Design review of a nanobody against SigR

The target was the ECF RNA polymerase sigma factor SigR from Planctomycetota: MDAATLAQLLDQHAAALELYAAQWAPTPEDCVQEAFVELAQQRQAPKNPAAWLYRVVRNRALNAARAQRRRVGYEQIAARLRSEQQAGATHQESTVAEALAELEEESREIVMLRLWSGLTWREIAEVSGVPASSAQRCYAEALLQLQKLFEVKV

The starting nanobody, numbered sequentially along the chain, was: QVQLQESGGGLVQPGGSLRLSCAASGSISNVLSMGWYRQDPGKGRELVALILSNGKRFYAGSVKGRFTISRDNAKNTVYLEMSSLKPEDTAVYYCNAQFESWDDDGGQFWGQGTQVTVSS

Predicted structure:
């Protein structure tokens, strides 16, 4: 894969990959950097470089989490999303970060792959190992959970 | 099946306002979610605002308090009201709709995009 194509993929995907890896890894940037190094070393470009990157990043992030015997989870994601918050925002509206914090890990992963990464159900199945029909049901159930989040808010 | 068409983009000065519209070719009453995304050339799409089937709304932190997503099921239209616009909001804005689908590549629809430029 040539350097121009690698640079374009990095510009397009690095931020979303880092947010995705932050669910597990304490240093998600390292997981993403290592995935791009591995992509550059492929003899043949993967048929779907974006899905390939998500799969590699996922595997590296999970391995990093196991090595440290901890899960970083939604708090690291929420912190990254909160750093973009504007002063003076009204508290009547929820951020996506607050919504993600309320989801179980599997649901959060599927929602992120669908909404931030724009992956098809087939691609999500390749990345996560969850069958495509199960991923779609998990996504629909996660949206129902998000719909209930503000029944406790006034 | 469903076609989405955005409108309302344009050139605006910092601090200005715009209203984007996304007209759907069919009913959106059964949609799981609709959203607005934005994208700079050569970059990934960023989720800006999301509205769920029951009307619950979520925003990216960078736009919360300045942008409002809404929808009108009778008109099959979703809106993004943008105020206090900044140069950083300059992007192509895309409408997205998510429906239930048993097709592994289906259930997601995108509009063609509308350009918003915030410049003095």

All structures and binding effects described here were computed, and none was measured.

The first mutant, R57T+F99Y, was predicted to engage the target better than the starting design. In CDR2, R57 had grazed target E93 and S94, and T57 grazed only S94. In CDR3, position 99 brushed target Q136 with either ring. These faint contacts did not explain the gain, and neither replacement was tested alone. Both were carried forward in the incumbent, the best design so far and the basis of each new mutant.

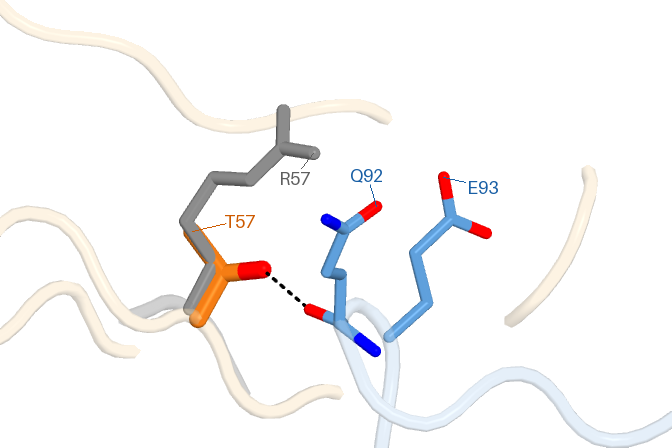
R57T near target Q92 and E93, with the old side chain in gray, the new one in orange and the target's residues in blue. Each close-up shows one of several predicted models, with close polar atoms joined by dashes; the text counts only contacts that most of the models share.

F58S seemed to hurt modelled binding badly and was dropped. The CDR2 phenylalanine had rested against target S94, T95, V96, A99 and L146, and with serine the nanobody could not be placed reliably. A small hydroxyl side chain probably could not stand in for a ring covering this partly hydrophobic patch.

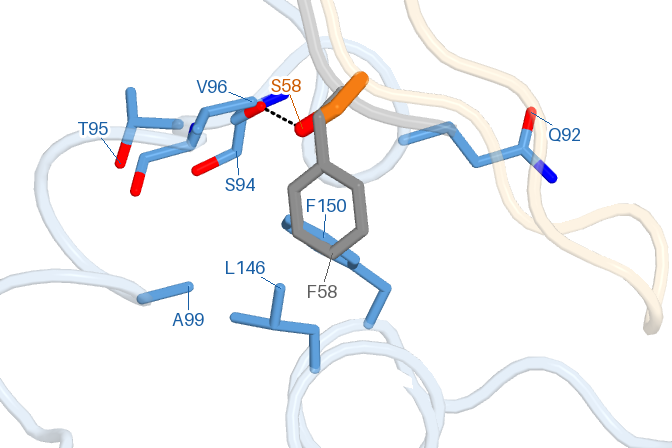
F58S with target Q92, S94, T95, V96, A99, L146 and F150.

L32D+L52M was rated as sharply lowering predicted affinity and was not kept. L32 in CDR1 had leaned on target Y139, and L52 in CDR2 on the target helix bearing L143, L146 and Q147. The mutant gave no dependable complex. A charge beside the tyrosine or a more flexible chain against the helix could each have been costly, but their effects could not be separated.

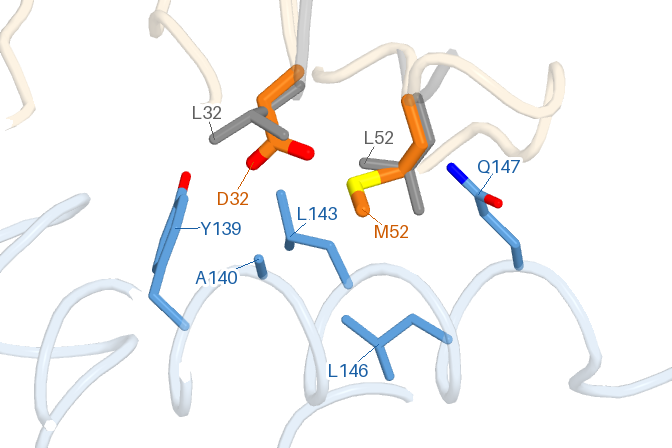
L32D+L52M laid onto the earlier design's pose, with target Y139, A140, L143, L146 and Q147.

G106D was classed as reducing predicted affinity, so the incumbent stood. The CDR3 glycine had only skimmed target R114 and W121. The aspartate made hydrogen bonds to both, a salt bridge to R114 and contact with target T120. However, binder D104 lost its backbone pairing with target W121 and R122, along with its packing against R122. That loss may have outweighed the new bonds, including a distant one between binder G44 and target Q12.

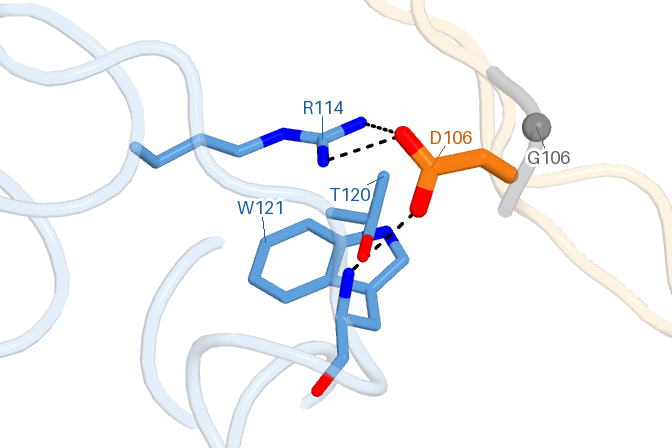
G106D with target R114, T120 and W121.

With T57D+F58N, engagement was expected to be severely impaired, and the pair was discarded. Binder T57 had hardly met target S94, whereas F58 had covered the patch around target V96 and A99. No reliable binding arrangement emerged. Given the F58S result, loss of the ring was the likelier cause, though the aspartate's share was unknown.

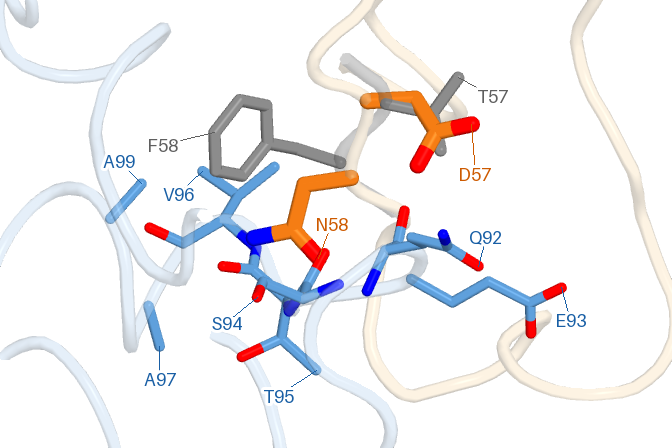
T57D+F58N superimposed on the earlier design's pose, with target residues including E93, S94, T95, V96 and A99.

S33D appeared to do great harm to computed binding and was rejected. The CDR1 serine had hydrogen-bonded to target Y139, and aspartate both bonded to that ring and pressed against it. Yet the nanobody shifted. Binder L32 left target Y139, binder D104 lost its backbone bond to target W121, and binder S53 lost a hydrogen bond to target Q147 while neighbouring N54 gained one. The larger, charged group apparently fitted only at the expense of the surrounding interface.

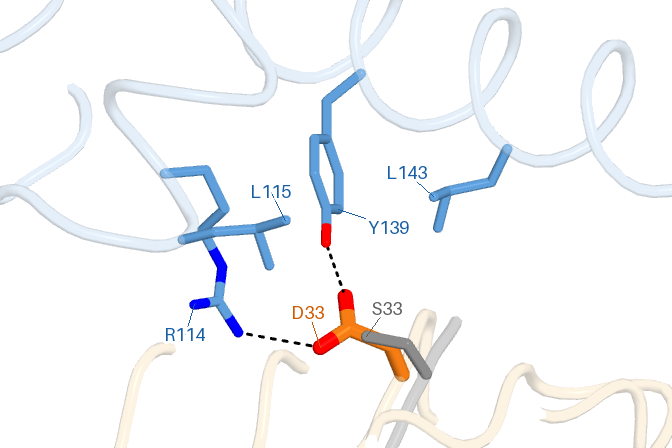
S33D with target R114, L115, Y139 and L143.

N54T was marked as greatly lowering predicted affinity, and asparagine stayed. This CDR2 residue had lain against target Q147 and hydrogen-bonded to its backbone. Threonine kept the packing but lost the bond. The size of the penalty suggested that the amide's reach and geometry mattered, and that a shorter, branched polar residue could not supply them.

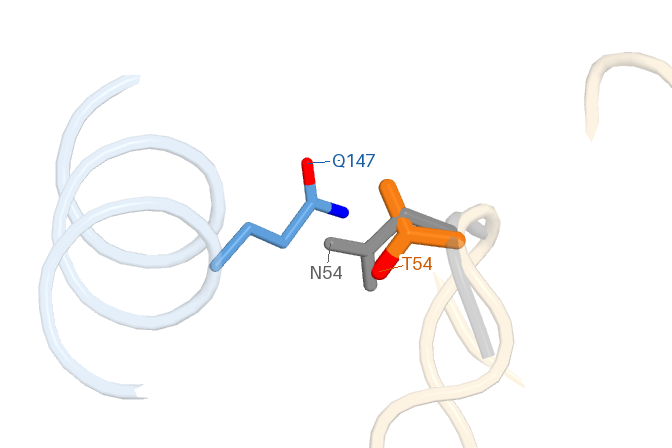
N54T beside target Q147.

For G107D, the prediction was a large reduction in affinity, and the incumbent remained. Where the CDR3 glycine had brushed target R114, aspartate formed a salt bridge with it and a hydrogen bond to target W121. Binder Q98, however, left R114 for target Y139, and binder S33 lost its bond to that tyrosine. The new charge may have competed for an arginine that already had a useful partner.

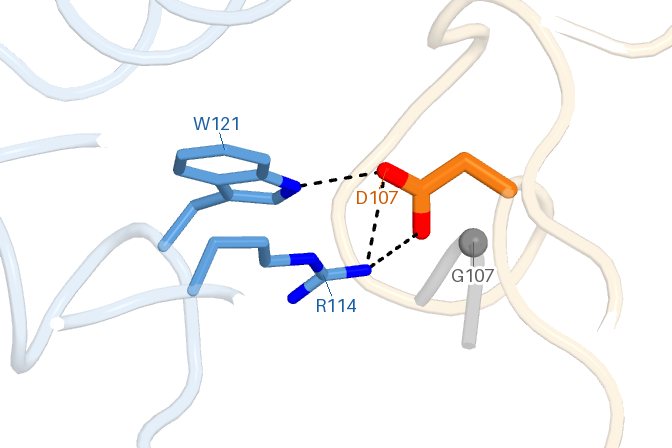
G107D with target R114 and W121.

On taking S101G, the binder was expected to engage less well, so serine was retained. The backbone hydrogen bond from this CDR3 position to target Q136 disappeared. Binder D104 also lost its backbone bond to target R122 and its contact with target A132, and binder D105 lost its salt bridge to R122. Glycine probably loosened the loop, a cost that new contacts from binder G44 and Q98 did not appear to repay.

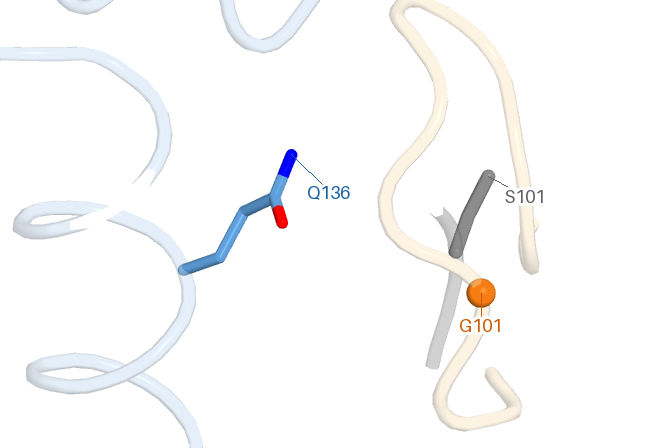
S101G beside target Q136.

L52D looked very damaging to modelled binding and was set aside. The leucine had sat against target L143, L146 and Q147, and with aspartate no trustworthy complex formed. Burying a carboxylate against leucines strips away its water without offering a counter-charge, which plausibly explained the result.

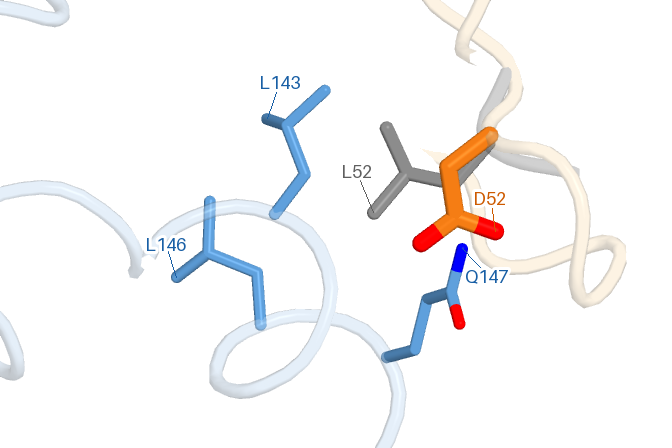
L52D overlaid on the earlier design's pose, with target L143, L146 and Q147.

L52P was rated as lowering predicted affinity, though less steeply than L52D, and was not adopted. Proline still met target Q147 but no longer covered target L143 or L146. Being nonpolar was apparently insufficient without leucine's reach, and proline may also have constrained the CDR2 backbone.

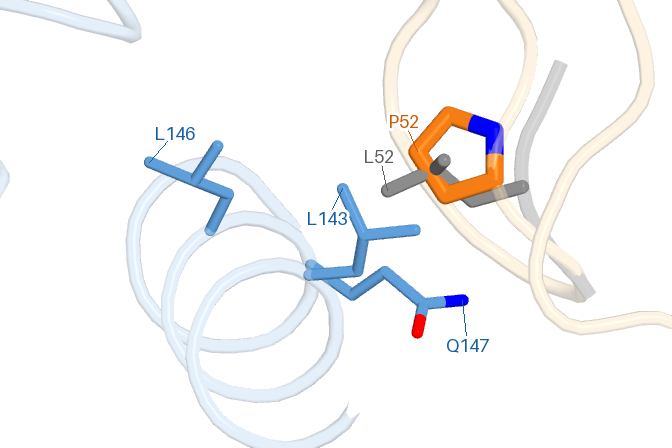
L52P with target L143, L146 and Q147.

S101F+G106A fell in the affinity-reducing class by computation, leaving the incumbent unchanged. F101 only grazed target Q136, where serine had made a backbone bond, and A106 lost glycine's light touch on target R114 and W121. Binder D104 again came unpaired from target W121 and R122, and binder Q98 took over from S33 in bonding to target Y139. Added bulk may have reshaped CDR3, but neither replacement could be blamed alone.

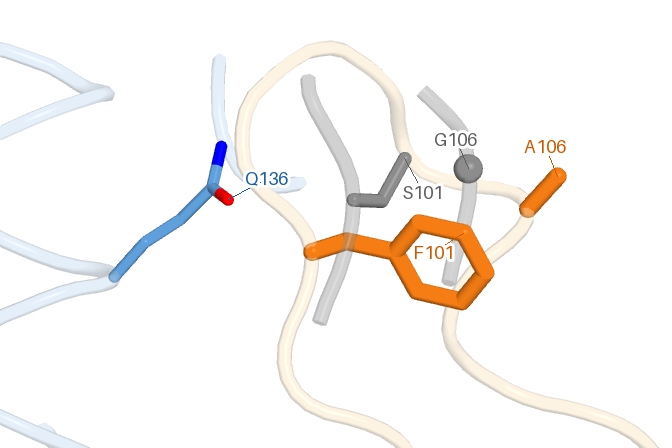
S101F+G106A with target Q136.

With Y99H, the nanobody was predicted to engage far more weakly, and tyrosine stayed. Y99 had made only glancing contact with target Q136, and histidine made no stable contact. Elsewhere, binder S33, L50 and F58 lost interactions with target Y139, L115 and V96 respectively, although binder G106 and G107 gained backbone bonds. The local contacts did not explain so large a drop; a six-membered ring, as in phenylalanine or tyrosine, may have supported the binder's own shape.

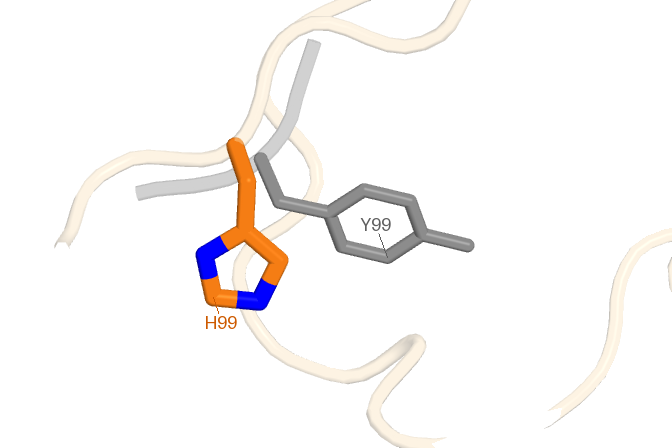
Y99H, with no target residue near enough to be drawn.

E100Y seemed to help modelled binding. The CDR3 glutamate had scarcely reached target Q136, whereas tyrosine settled against it, and a backbone hydrogen bond appeared between binder G65 and target E93. A broad, neutral ring probably offered the glutamine a better packing surface than a flexible acid did. The incumbent became R57T+F99Y+E100Y.

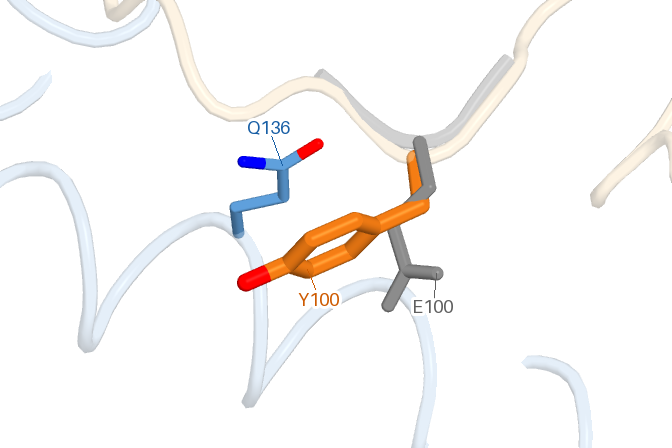
E100Y beside target Q136.

G106W was marked as severely lowering predicted affinity and was dropped. In this incumbent the glycine's backbone had hydrogen-bonded to target R114, and with tryptophan no credible placement was found. Together with the aspartate result, this suggested that the loop needed glycine's small size or backbone freedom here.

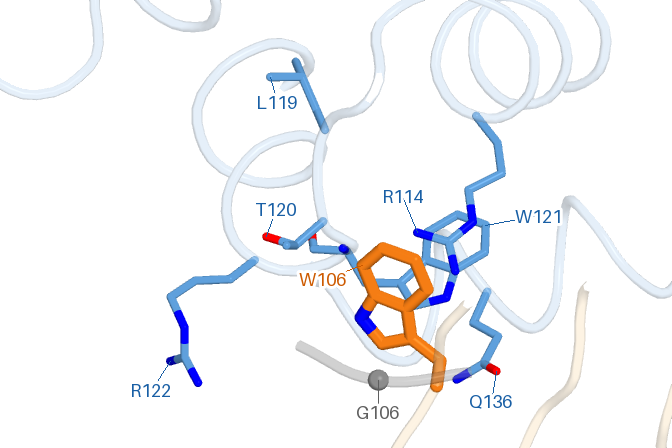
G106W laid onto the earlier design's pose, with target R114, L119, T120, W121, R122 and Q136.

K56A was classed as enhancing predicted affinity and joined the incumbent. The CDR2 lysine had hydrogen-bonded to target S94 and lain against target F150, while alanine only skimmed target F150 and V152. The contacts alone did not account for the improvement. One possibility was that holding a long, charged chain beside these hydrophobic residues cost more than its hydrogen bond returned.

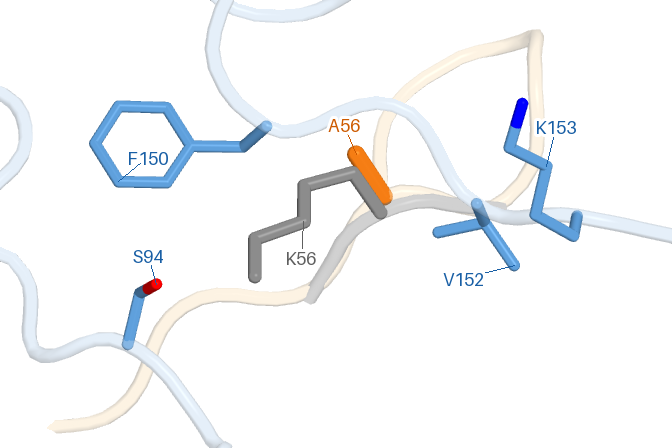
K56A with target S94, F150, V152 and K153.

With F58N alone, engagement was expected to be greatly impaired, and phenylalanine was kept. The ring had by now covered target S94, T95, V96, A99 and F150, and asparagine left the binding arrangement uncertain. Losing the ring was thus enough to do the damage without T57D. As with serine, a small polar group seemed a poor match for this surface.

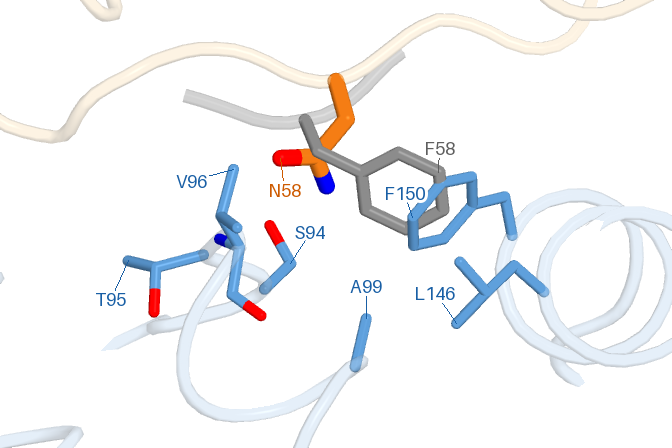
F58N with target S94, T95, V96, A99, L146 and F150.

L52S appeared to weaken computed binding greatly and was rejected. Leucine had contacted target L143 and Q147, and serine kept only L143. Binder S53 lost its hydrogen bonds to Q147, and binder N54 traded its bond to the Q147 backbone for one to the side chain. New packing by binder A56 and F58 did not compensate. Leucine probably both covered the helix and positioned its CDR2 neighbours.

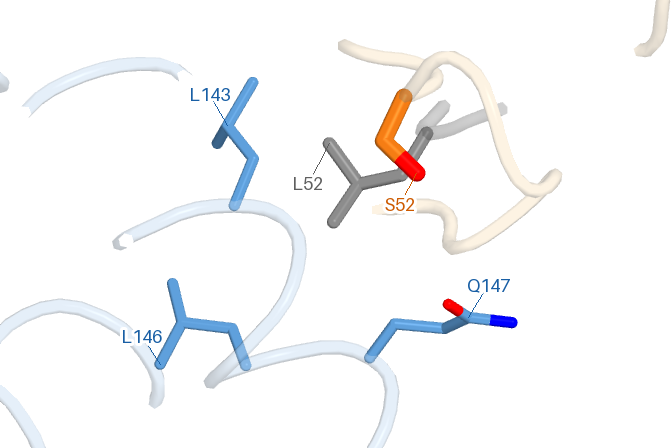
L52S with target L143, L146 and Q147.

The best design overall was R57T+F99Y+E100Y+K56A, which had a confidently modelled interface and was predicted to bind far better than the start: QVQLQESGGGLVQPGGSLRLSCAASGSISNVLSMGWYRQDPGKGRELVALILSNGATFYAGSVKGRFTISRDNAKNTVYLEMSSLKPEDTAVYYCNAQYYSWDDDGGQFWGQGTQVTVSS

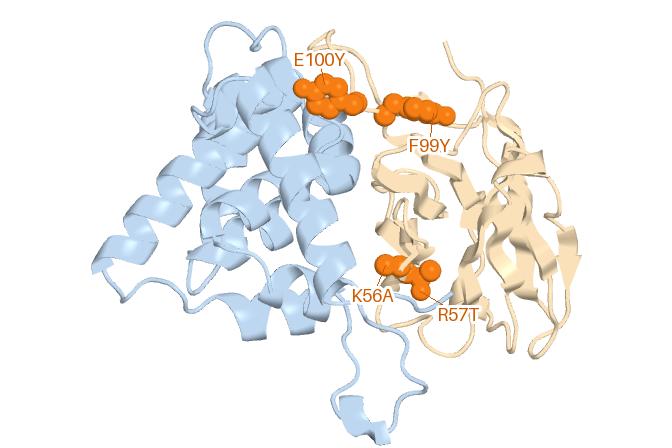
The whole final complex, with the target in pale blue, the binder in pale orange and the side chains that differ from the start as orange spheres.

Against this target, the predictions favored hydrophobic anchors in CDR2: an aromatic F58 over target S94, T95, V96, A99 and F150, and L52 against target L143 and Q147. Beside them, the binder's S53 hydroxyl and N54 amide bonded to Q147. In CDR1, they favored a small, neutral S33 at target Y139, with L32 packed alongside. The framework contacts and the backbone pairing of binder Y59 with target S94 and V96 were present in the final design, but those residues were never varied.

In CDR3, the predictions favored keeping S101, G106 and G107, in a loop that paired binder D104 with the backbone of target W121 and R122 and held binder Q98 on target R114. Gains came from tyrosine at binder position 100, alanine at 56, and threonine at 57 together with tyrosine at 99. The predictions disfavored small polar residues at 52 or 58, proline at 52, threonine at 54, histidine at 99, glycine at 101 and bulk at 106. They also disfavored aspartate at 33, 52, 106 and 107, even where it made a new salt bridge, since those bridges came with the loss of established bonds nearby.